Substitutions in a minibinder against an S23 ribosomal protein

A tryptophan on a helix near the target's N-terminus is the most distinctive residue of this site, which is largely helical and mixes hydrophobic and polar side chains. The target is an S23 ribosomal protein from the Parcubacteria group, possibly just one domain of it. All structures and outcomes here come from computer prediction, with no assay behind them.

Target sequence: MAQSFRDLRIWQDAYSLLLKVYSLSKDFPRHESYILESQLKKAALSIVANIAESQGRYGYQDKIQFLIVARGSVEETRSHLSVALGLGYIEKKPFQLLDDSYQNVAKGINSLVSYIRRQKNQQ

Starting binder, 69 residues: DEDPERVFRGLLAFARELSSPNYSRDEIRRLADDYIDSMRREFAGDEQRAEVFVDIVRFIEDRALAAMD

Structure prediction before any mutation:
């Protein structure tokens, strides 16, 4: 009832991508453990956590606020992945797959925000 | 393969519970620790999933603790 199939699908995509980020970042140089790797992981974690927290809130405005944070964290994650590509830590093909997938998560979050705004306005 | 729907529902319930104004800082920490302990048993043998889950729960916990100002 508090969950929709939209929310679950977007969350599952973000969670699957988070697992891939953890796996990929294992091969980053050791000196990046406290810089790029940490920042990438934290940004990707933020997406997953904020989608879950949005669904745990009852108010439309609270839900939207958490989703806006999640959307910003998607762009931050994509930025860190771009830096990793530019430094040669990941190959172009794996980068492109992750970047495309995160773009789709951002689109899903945008659609969910629009849906919640429509529900709020129909009161 | 673990059940992502169950993981999602668990995290949702955890986040809802932590939004209650009735919990102290120590109670929030205990709730997070208990949830992590339960899920470590579920992810036994999958260190990466356990690590990811712990990090998600700690992130949510830290958010809840920061909101208690």

Binder helix 1 lies against target W11 and reaches the loop at Y58. Binder helix 3 runs from target Y22 across to N50 and E53. Each step makes a substitution in the best binder so far, called the reference, and is judged against it.

1. The predicted verdict on V52L is sharply reduced binding. The valine, on helix 3, nestles against target L18, L19 and Y22, whereas the leucine variant cannot be placed reliably. Leucine is just as hydrophobic but reaches farther, so my inference is that this spot demands a particular shape.

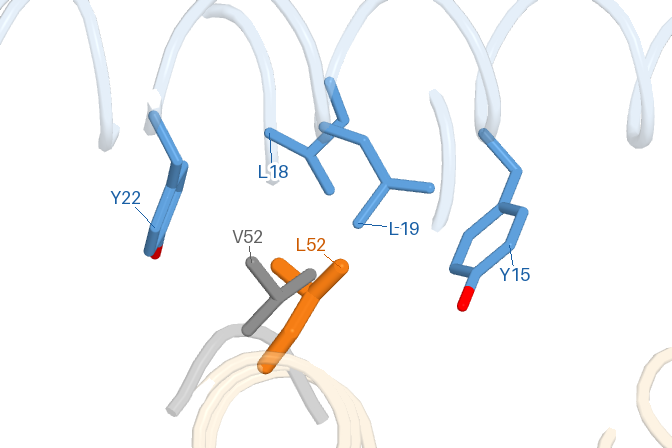
V52L beside target L18, L19 and Y22, with the old side chain gray, the new one orange and target residues blue. Only one of the repeated predictions is pictured each time, with dashes for its possible hydrogen bonds; the description keeps to bonds found in a majority of the models.

2. D55E likely disfavors complex formation, and strongly, in the prediction. This helix 3 aspartate hydrogen-bonds to target Y22 and rests on L45. With glutamate there is no trustworthy bound structure. The charge is the same, which suggests that the extra methylene misplaces the carboxylate.

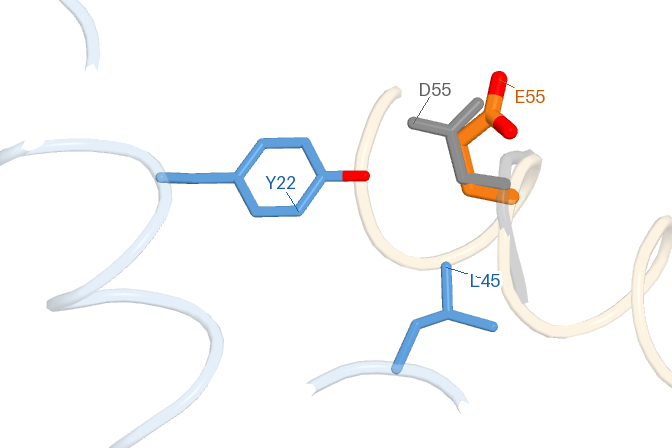
D55E with target Y22 and L45.

3. For predicted binding, E5Y is inconsequential. Glutamate and tyrosine both lean on target L8 from the start of helix 1, so the ring finds no new partner. Elsewhere, binder Q48 slips off target Y22. The starting design remains the reference.

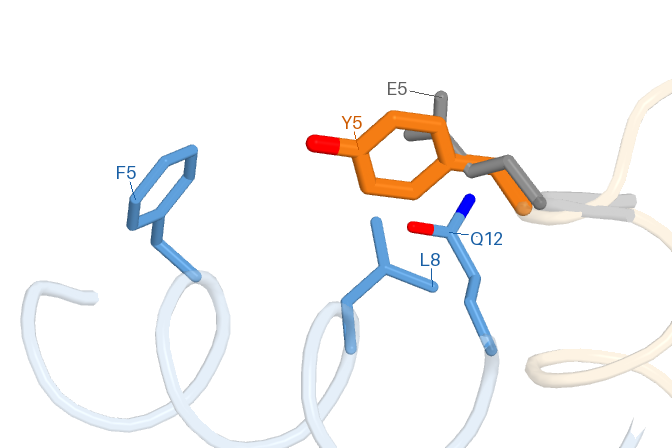
E5Y near target F5, L8 and Q12.

4. The computed verdict on L11W is much weaker binding. The helix 1 leucine touches target W11, and tryptophan extends that to V48, A49 and A52. Binder F53 also meets target Y15, but binder P4, A15 and D55 lose their packing on target Q12, E53 and L45, respectively. The bulky ring probably wedges the binder out of its original fit.

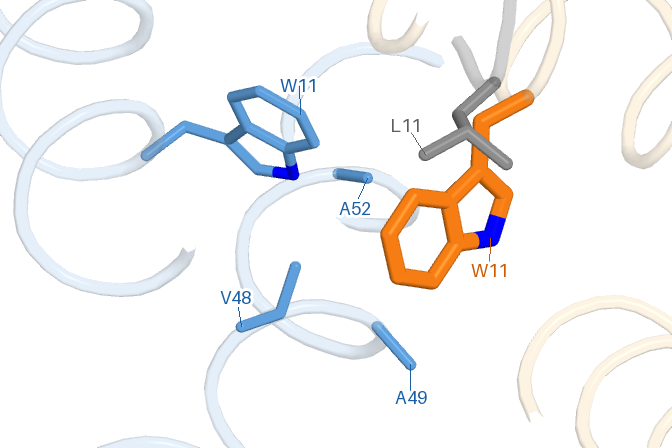
L11W among target W11, V48, A49 and A52.

5. R63H is predicted to disfavor complex formation. Arginine, late in helix 3, hydrogen-bonds to target N50. Histidine bonds to E53 instead and packs against E53 and F66. The added packing brings no net benefit, perhaps because a rigid ring adapts poorly to this polar patch.

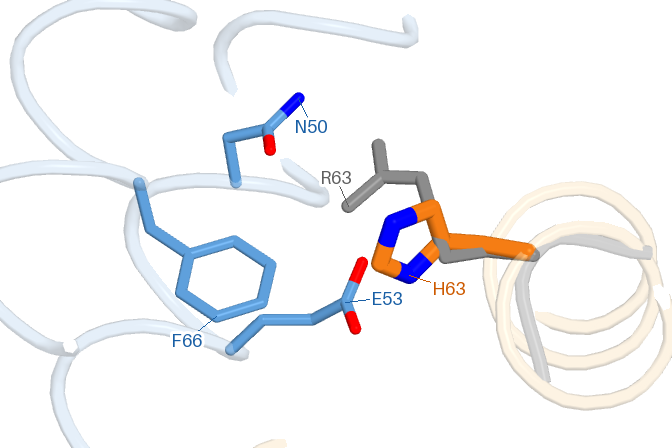
R63H with target N50, E53 and F66.

6. For modelled binding, V52T is very harmful. Threonine has nearly the shape of valine, but puts a hydroxyl where a methyl faced target L18, L19 and Y22, and no convincing complex emerges. Burying that polar group is presumably costly. Together with step 1, this suggests that both shape and hydrophobicity matter here.

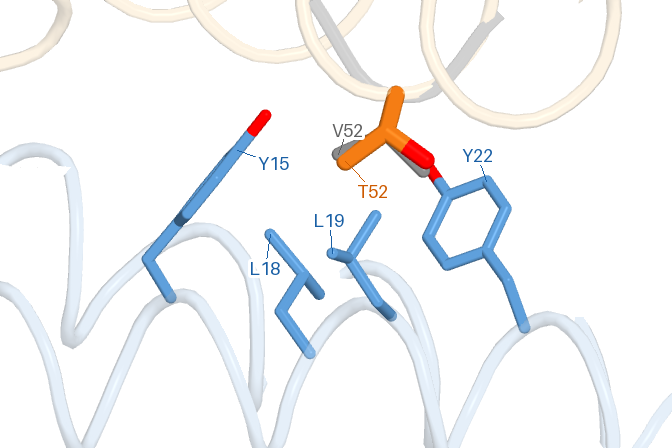
V52T laid onto the earlier design's pose, beside target L18, L19 and Y22.

7. The predicted verdict on R16Q is essentially unchanged binding. The helix 1 arginine hydrogen-bonds to the backbone of target Q55 and lies along G56 and Y58. Glutamine keeps only the G56 contact, and binder Q48 leaves target Y22. Arginine's long reach appears dispensable, though the reference keeps it.

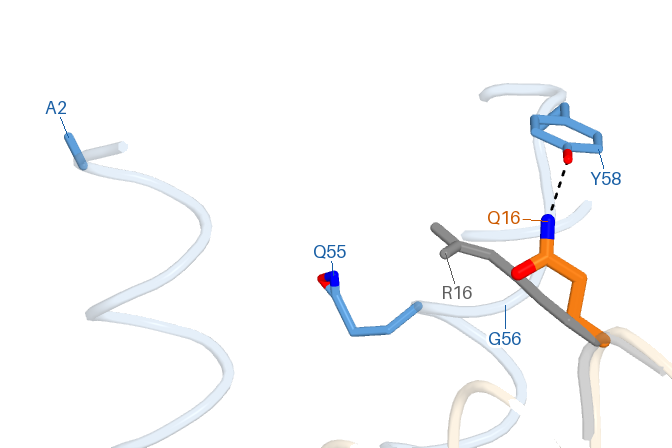
R16Q near target Q55, G56 and Y58.

8. F8I likely disfavors complex formation by a wide computed margin. The phenylalanine on helix 1 spreads across target D7, L8, W11 and Q55, while the isoleucine variant has no dependable placement. A smaller, branched side chain probably cannot replace that broad, flat surface.

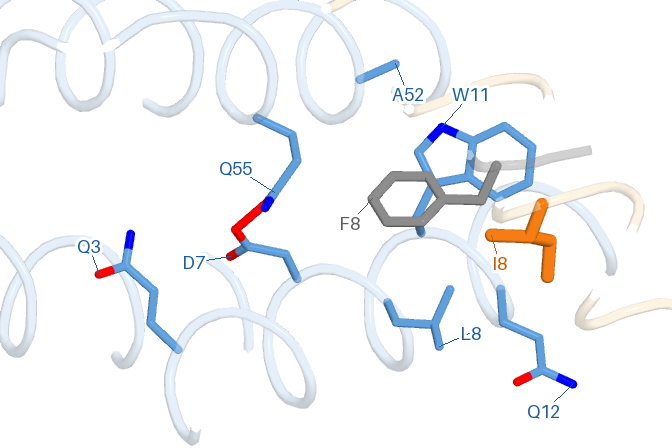
F8I with target D7, L8, W11 and Q55.

9. For predicted binding, R63Q is beneficial. Where arginine bonds to target N50, glutamine bonds to both N50 and E53, and binder S19 gains contact with target R57. A flexible, neutral amide can both donate and accept hydrogen bonds, which plausibly suits this pair. R63Q enters the reference.

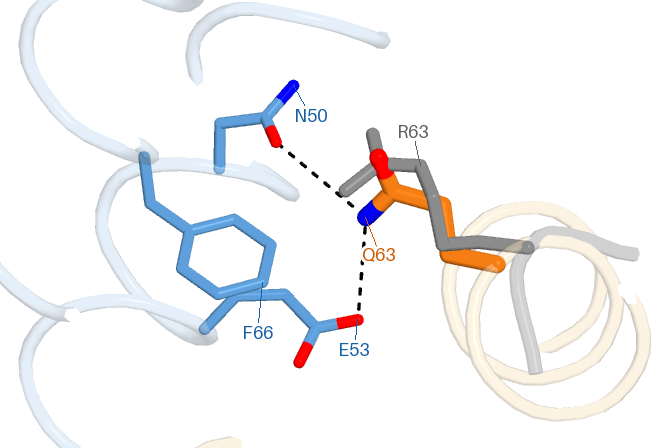
R63Q beside target N50, E53 and F66.

10. The computed verdict on R49K is improved binding. Arginine at this helix 3 position only grazes target L19, whereas lysine settles against it, although binder I60 loses contact with target E53. The slimmer lysine may lay its methylenes on the leucine more easily. The reference now carries R49K/R63Q.

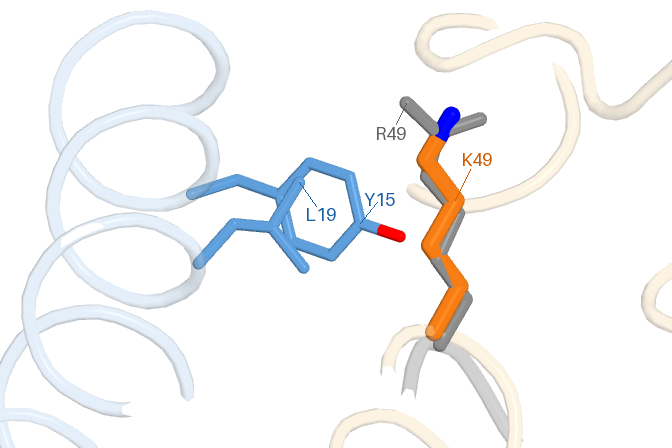
R49K with target Y15 and L19.

11. D55T is predicted to disfavor complex formation heavily. Threonine still touches target L45, but the hydrogen bond to Y22 is gone. Nearby packing shifts too: binder F59 trades target K42 for L45, and binder I60 trades target A49 for E53. Since glutamate also fares badly, the site seems to need a carboxylate at aspartate's reach.

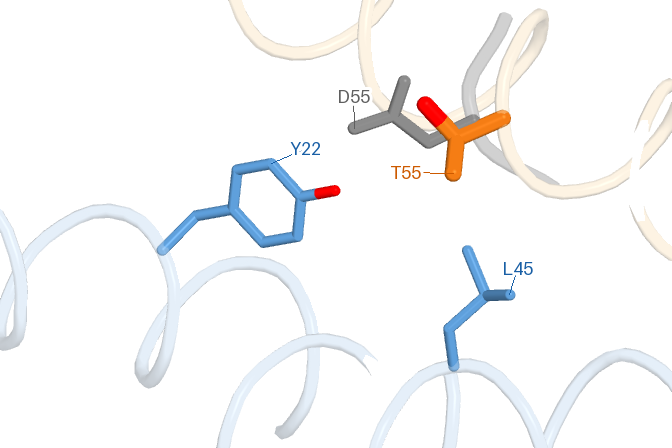
D55T beside target Y22 and L45.

12. For modelled binding, Q63K is harmful. In the current reference, the glutamine hydrogen-bonds to target E53, and lysine bonds to N50 instead. Histidine also reaches E53 in step 5, so that bond alone does not explain the preference. The neutral, adaptable amide may simply fit best.

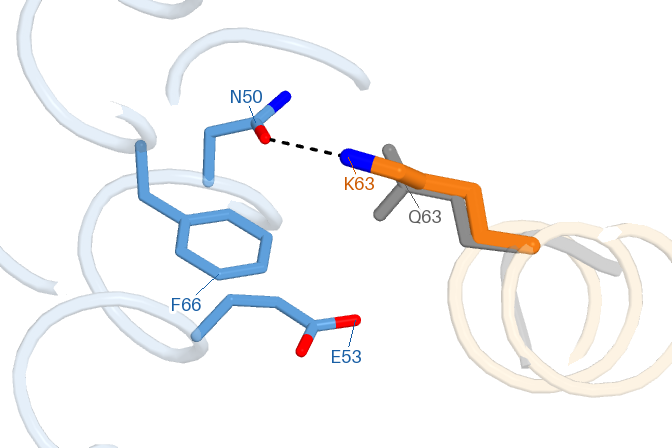
Q63K with target N50, E53 and F66.

13. The predicted verdict on R16I is greatly reduced binding. Arginine here bonds to the backbone of target Q55 and G56 and packs against G56 and Y58. Isoleucine retains only the G56 packing, while binder L12 and Q48 lose target G56 and Y22, respectively. Glutamine gives up similar contacts harmlessly in step 7, so I suspect isoleucine itself: nonpolar and beta-branched, next to polar backbone groups.

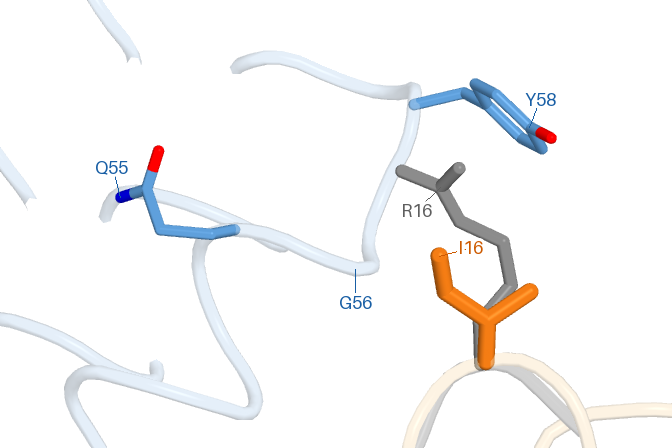
R16I beside target Q55, G56 and Y58.

14. F8L likely disfavors complex formation, and the computed loss is large. Leucine preserves the ring's contacts with target L8, W11 and A52 but misses D7 and Q55, and binder F59 comes off target K42. As with isoleucine, hydrophobicity alone seems insufficient without the span of the ring.

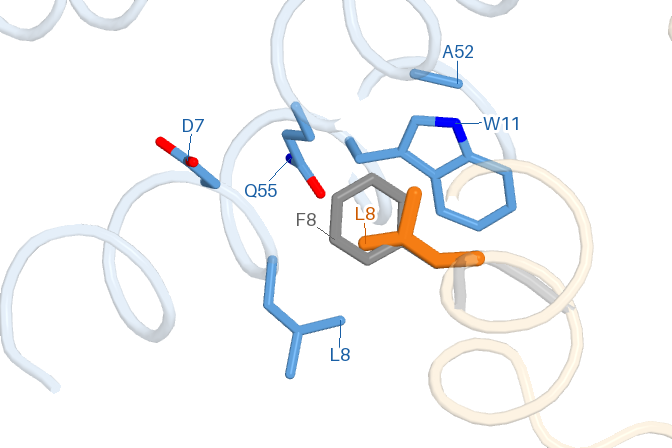
F8L among target D7, L8, W11, A52 and Q55.

15. For predicted binding, L12A is beneficial. The helix 1 leucine touches target Q55 and G56, and alanine only Q55. Binder F8 now reaches target I51, binder I56 exchanges target L45 for A49, and binder F59 leaves target K42. Removing bulk may let the helix seat more snugly. The reference becomes L12A/R49K/R63Q.

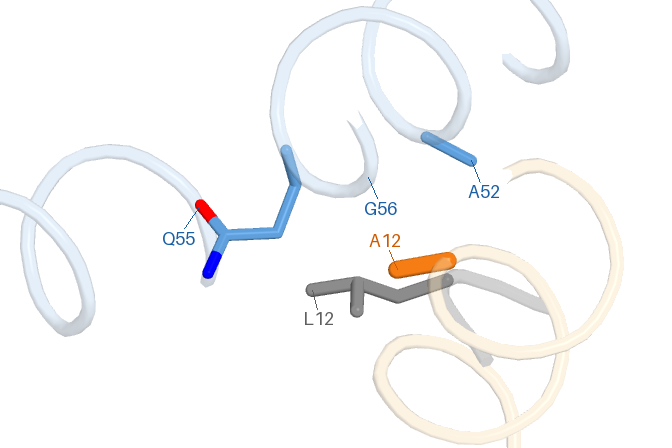
L12A near target A52, Q55 and G56.

16. The modelled verdict on A15S is about the same binding. On helix 1, serine keeps alanine's packing against target E53 and adds hydrogen bonds to E53 and R57. Binder I56 and I60 regain target L45 and E53, respectively, but binder Q63 loses its bond to target N50. The gains may be offset by that loss and by stripping water from polar groups. Alanine stays.

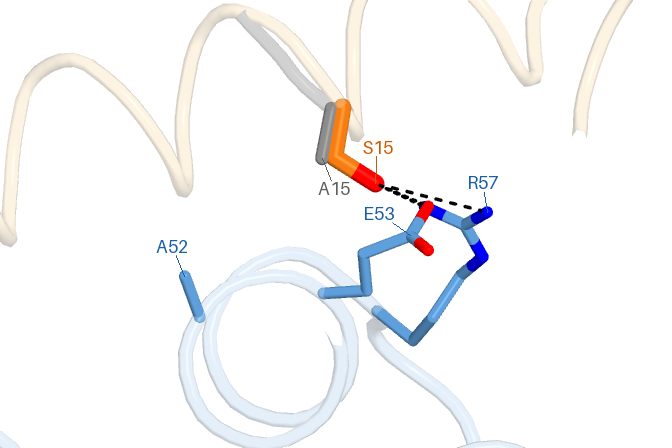
A15S with target A52, E53 and R57.

17. I56L likely leaves complex formation unaffected, as computed. Both side chains sit on helix 3 against target Y15, L18, V48 and A49. Leucine also reaches L45, and a hydrogen bond appears between binder R9 and target S4. This hydrophobic patch seems to accept either shape, and the reference keeps isoleucine.

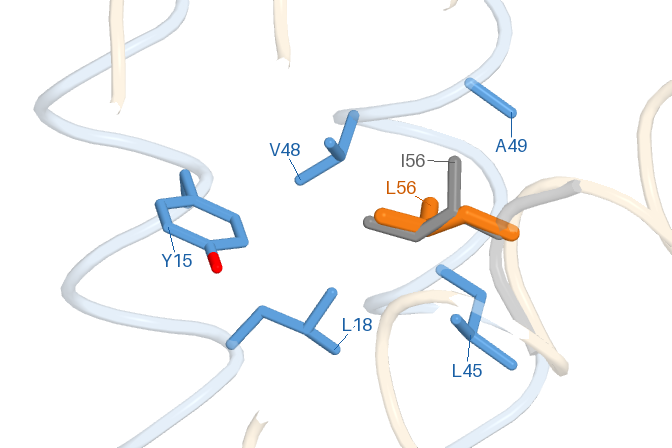
I56L among target Y15, L18, L45, V48 and A49.

18. For predicted binding, E27Q makes no real difference. Neither residue has a lasting target contact from this position on helix 2, so removing the charge has little to act on. The substitution is not kept.

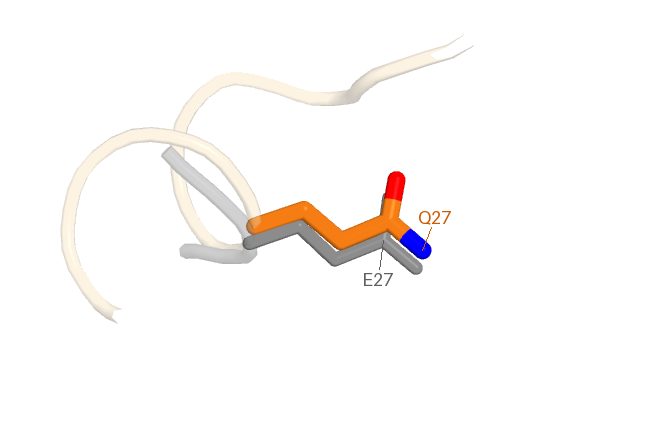
E27Q, with no target residue close enough to draw.

19. The computed verdict on F59V is roughly unchanged binding. The helix 3 phenylalanine covers target S46 and A49, while valine touches only A49. Unlike the ring at binder position 8, this one apparently contributes little that a small hydrophobic side chain cannot. The reference stands.

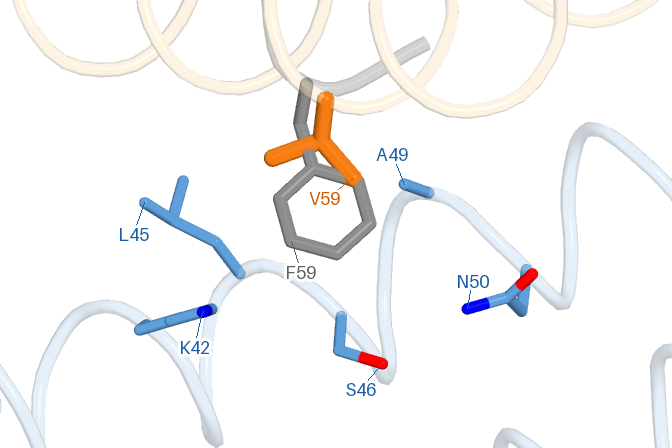
F59V near target L45, S46, A49 and N50.

The best design overall is L12A/R49K/R63Q. It is predicted to bind far better than the starting design, and its interface is modelled with confidence.

Final binder: DEDPERVFRGLAAFARELSSPNYSRDEIRRLADDYIDSMRREFAGDEQKAEVFVDIVRFIEDQALAAMD

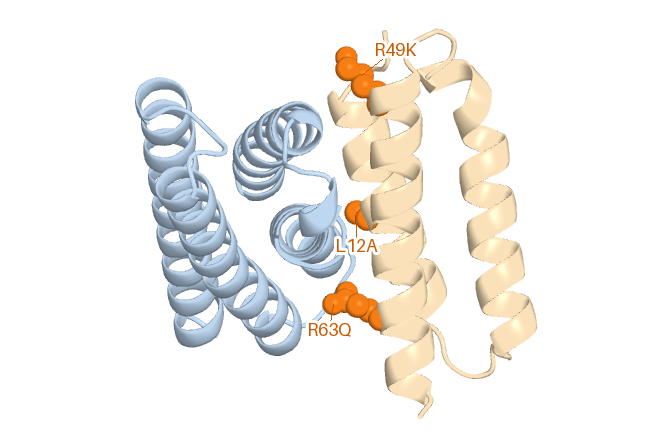
The final complex, with the target pale blue, the binder pale orange and the side chains that differ from the start as orange spheres.

So what does this target want? On binder helix 1, the predictions favor an aromatic F8 against target W11 and its neighbors, a moderately sized L11 beside it, and a small A12 facing target Q55. On helix 3, they favor a compact, nonpolar V52 against target L18, L19 and Y22, with D55 hydrogen-bonding to that tyrosine. They also prefer binder K49 along target L19 and the neutral amide of binder Q63 at target N50 and E53.

Binder position 16 takes arginine or glutamine, position 56 takes isoleucine or leucine, and positions 5, 15, 27 and 59 tolerate the alternatives tried. The predictions argue against leucine or isoleucine at 8, tryptophan at 11, isoleucine at 16, a longer or polar side chain at 52, glutamate or threonine at 55, and basic residues at 63. Throughout, they favor a good fit over simply adding contacts.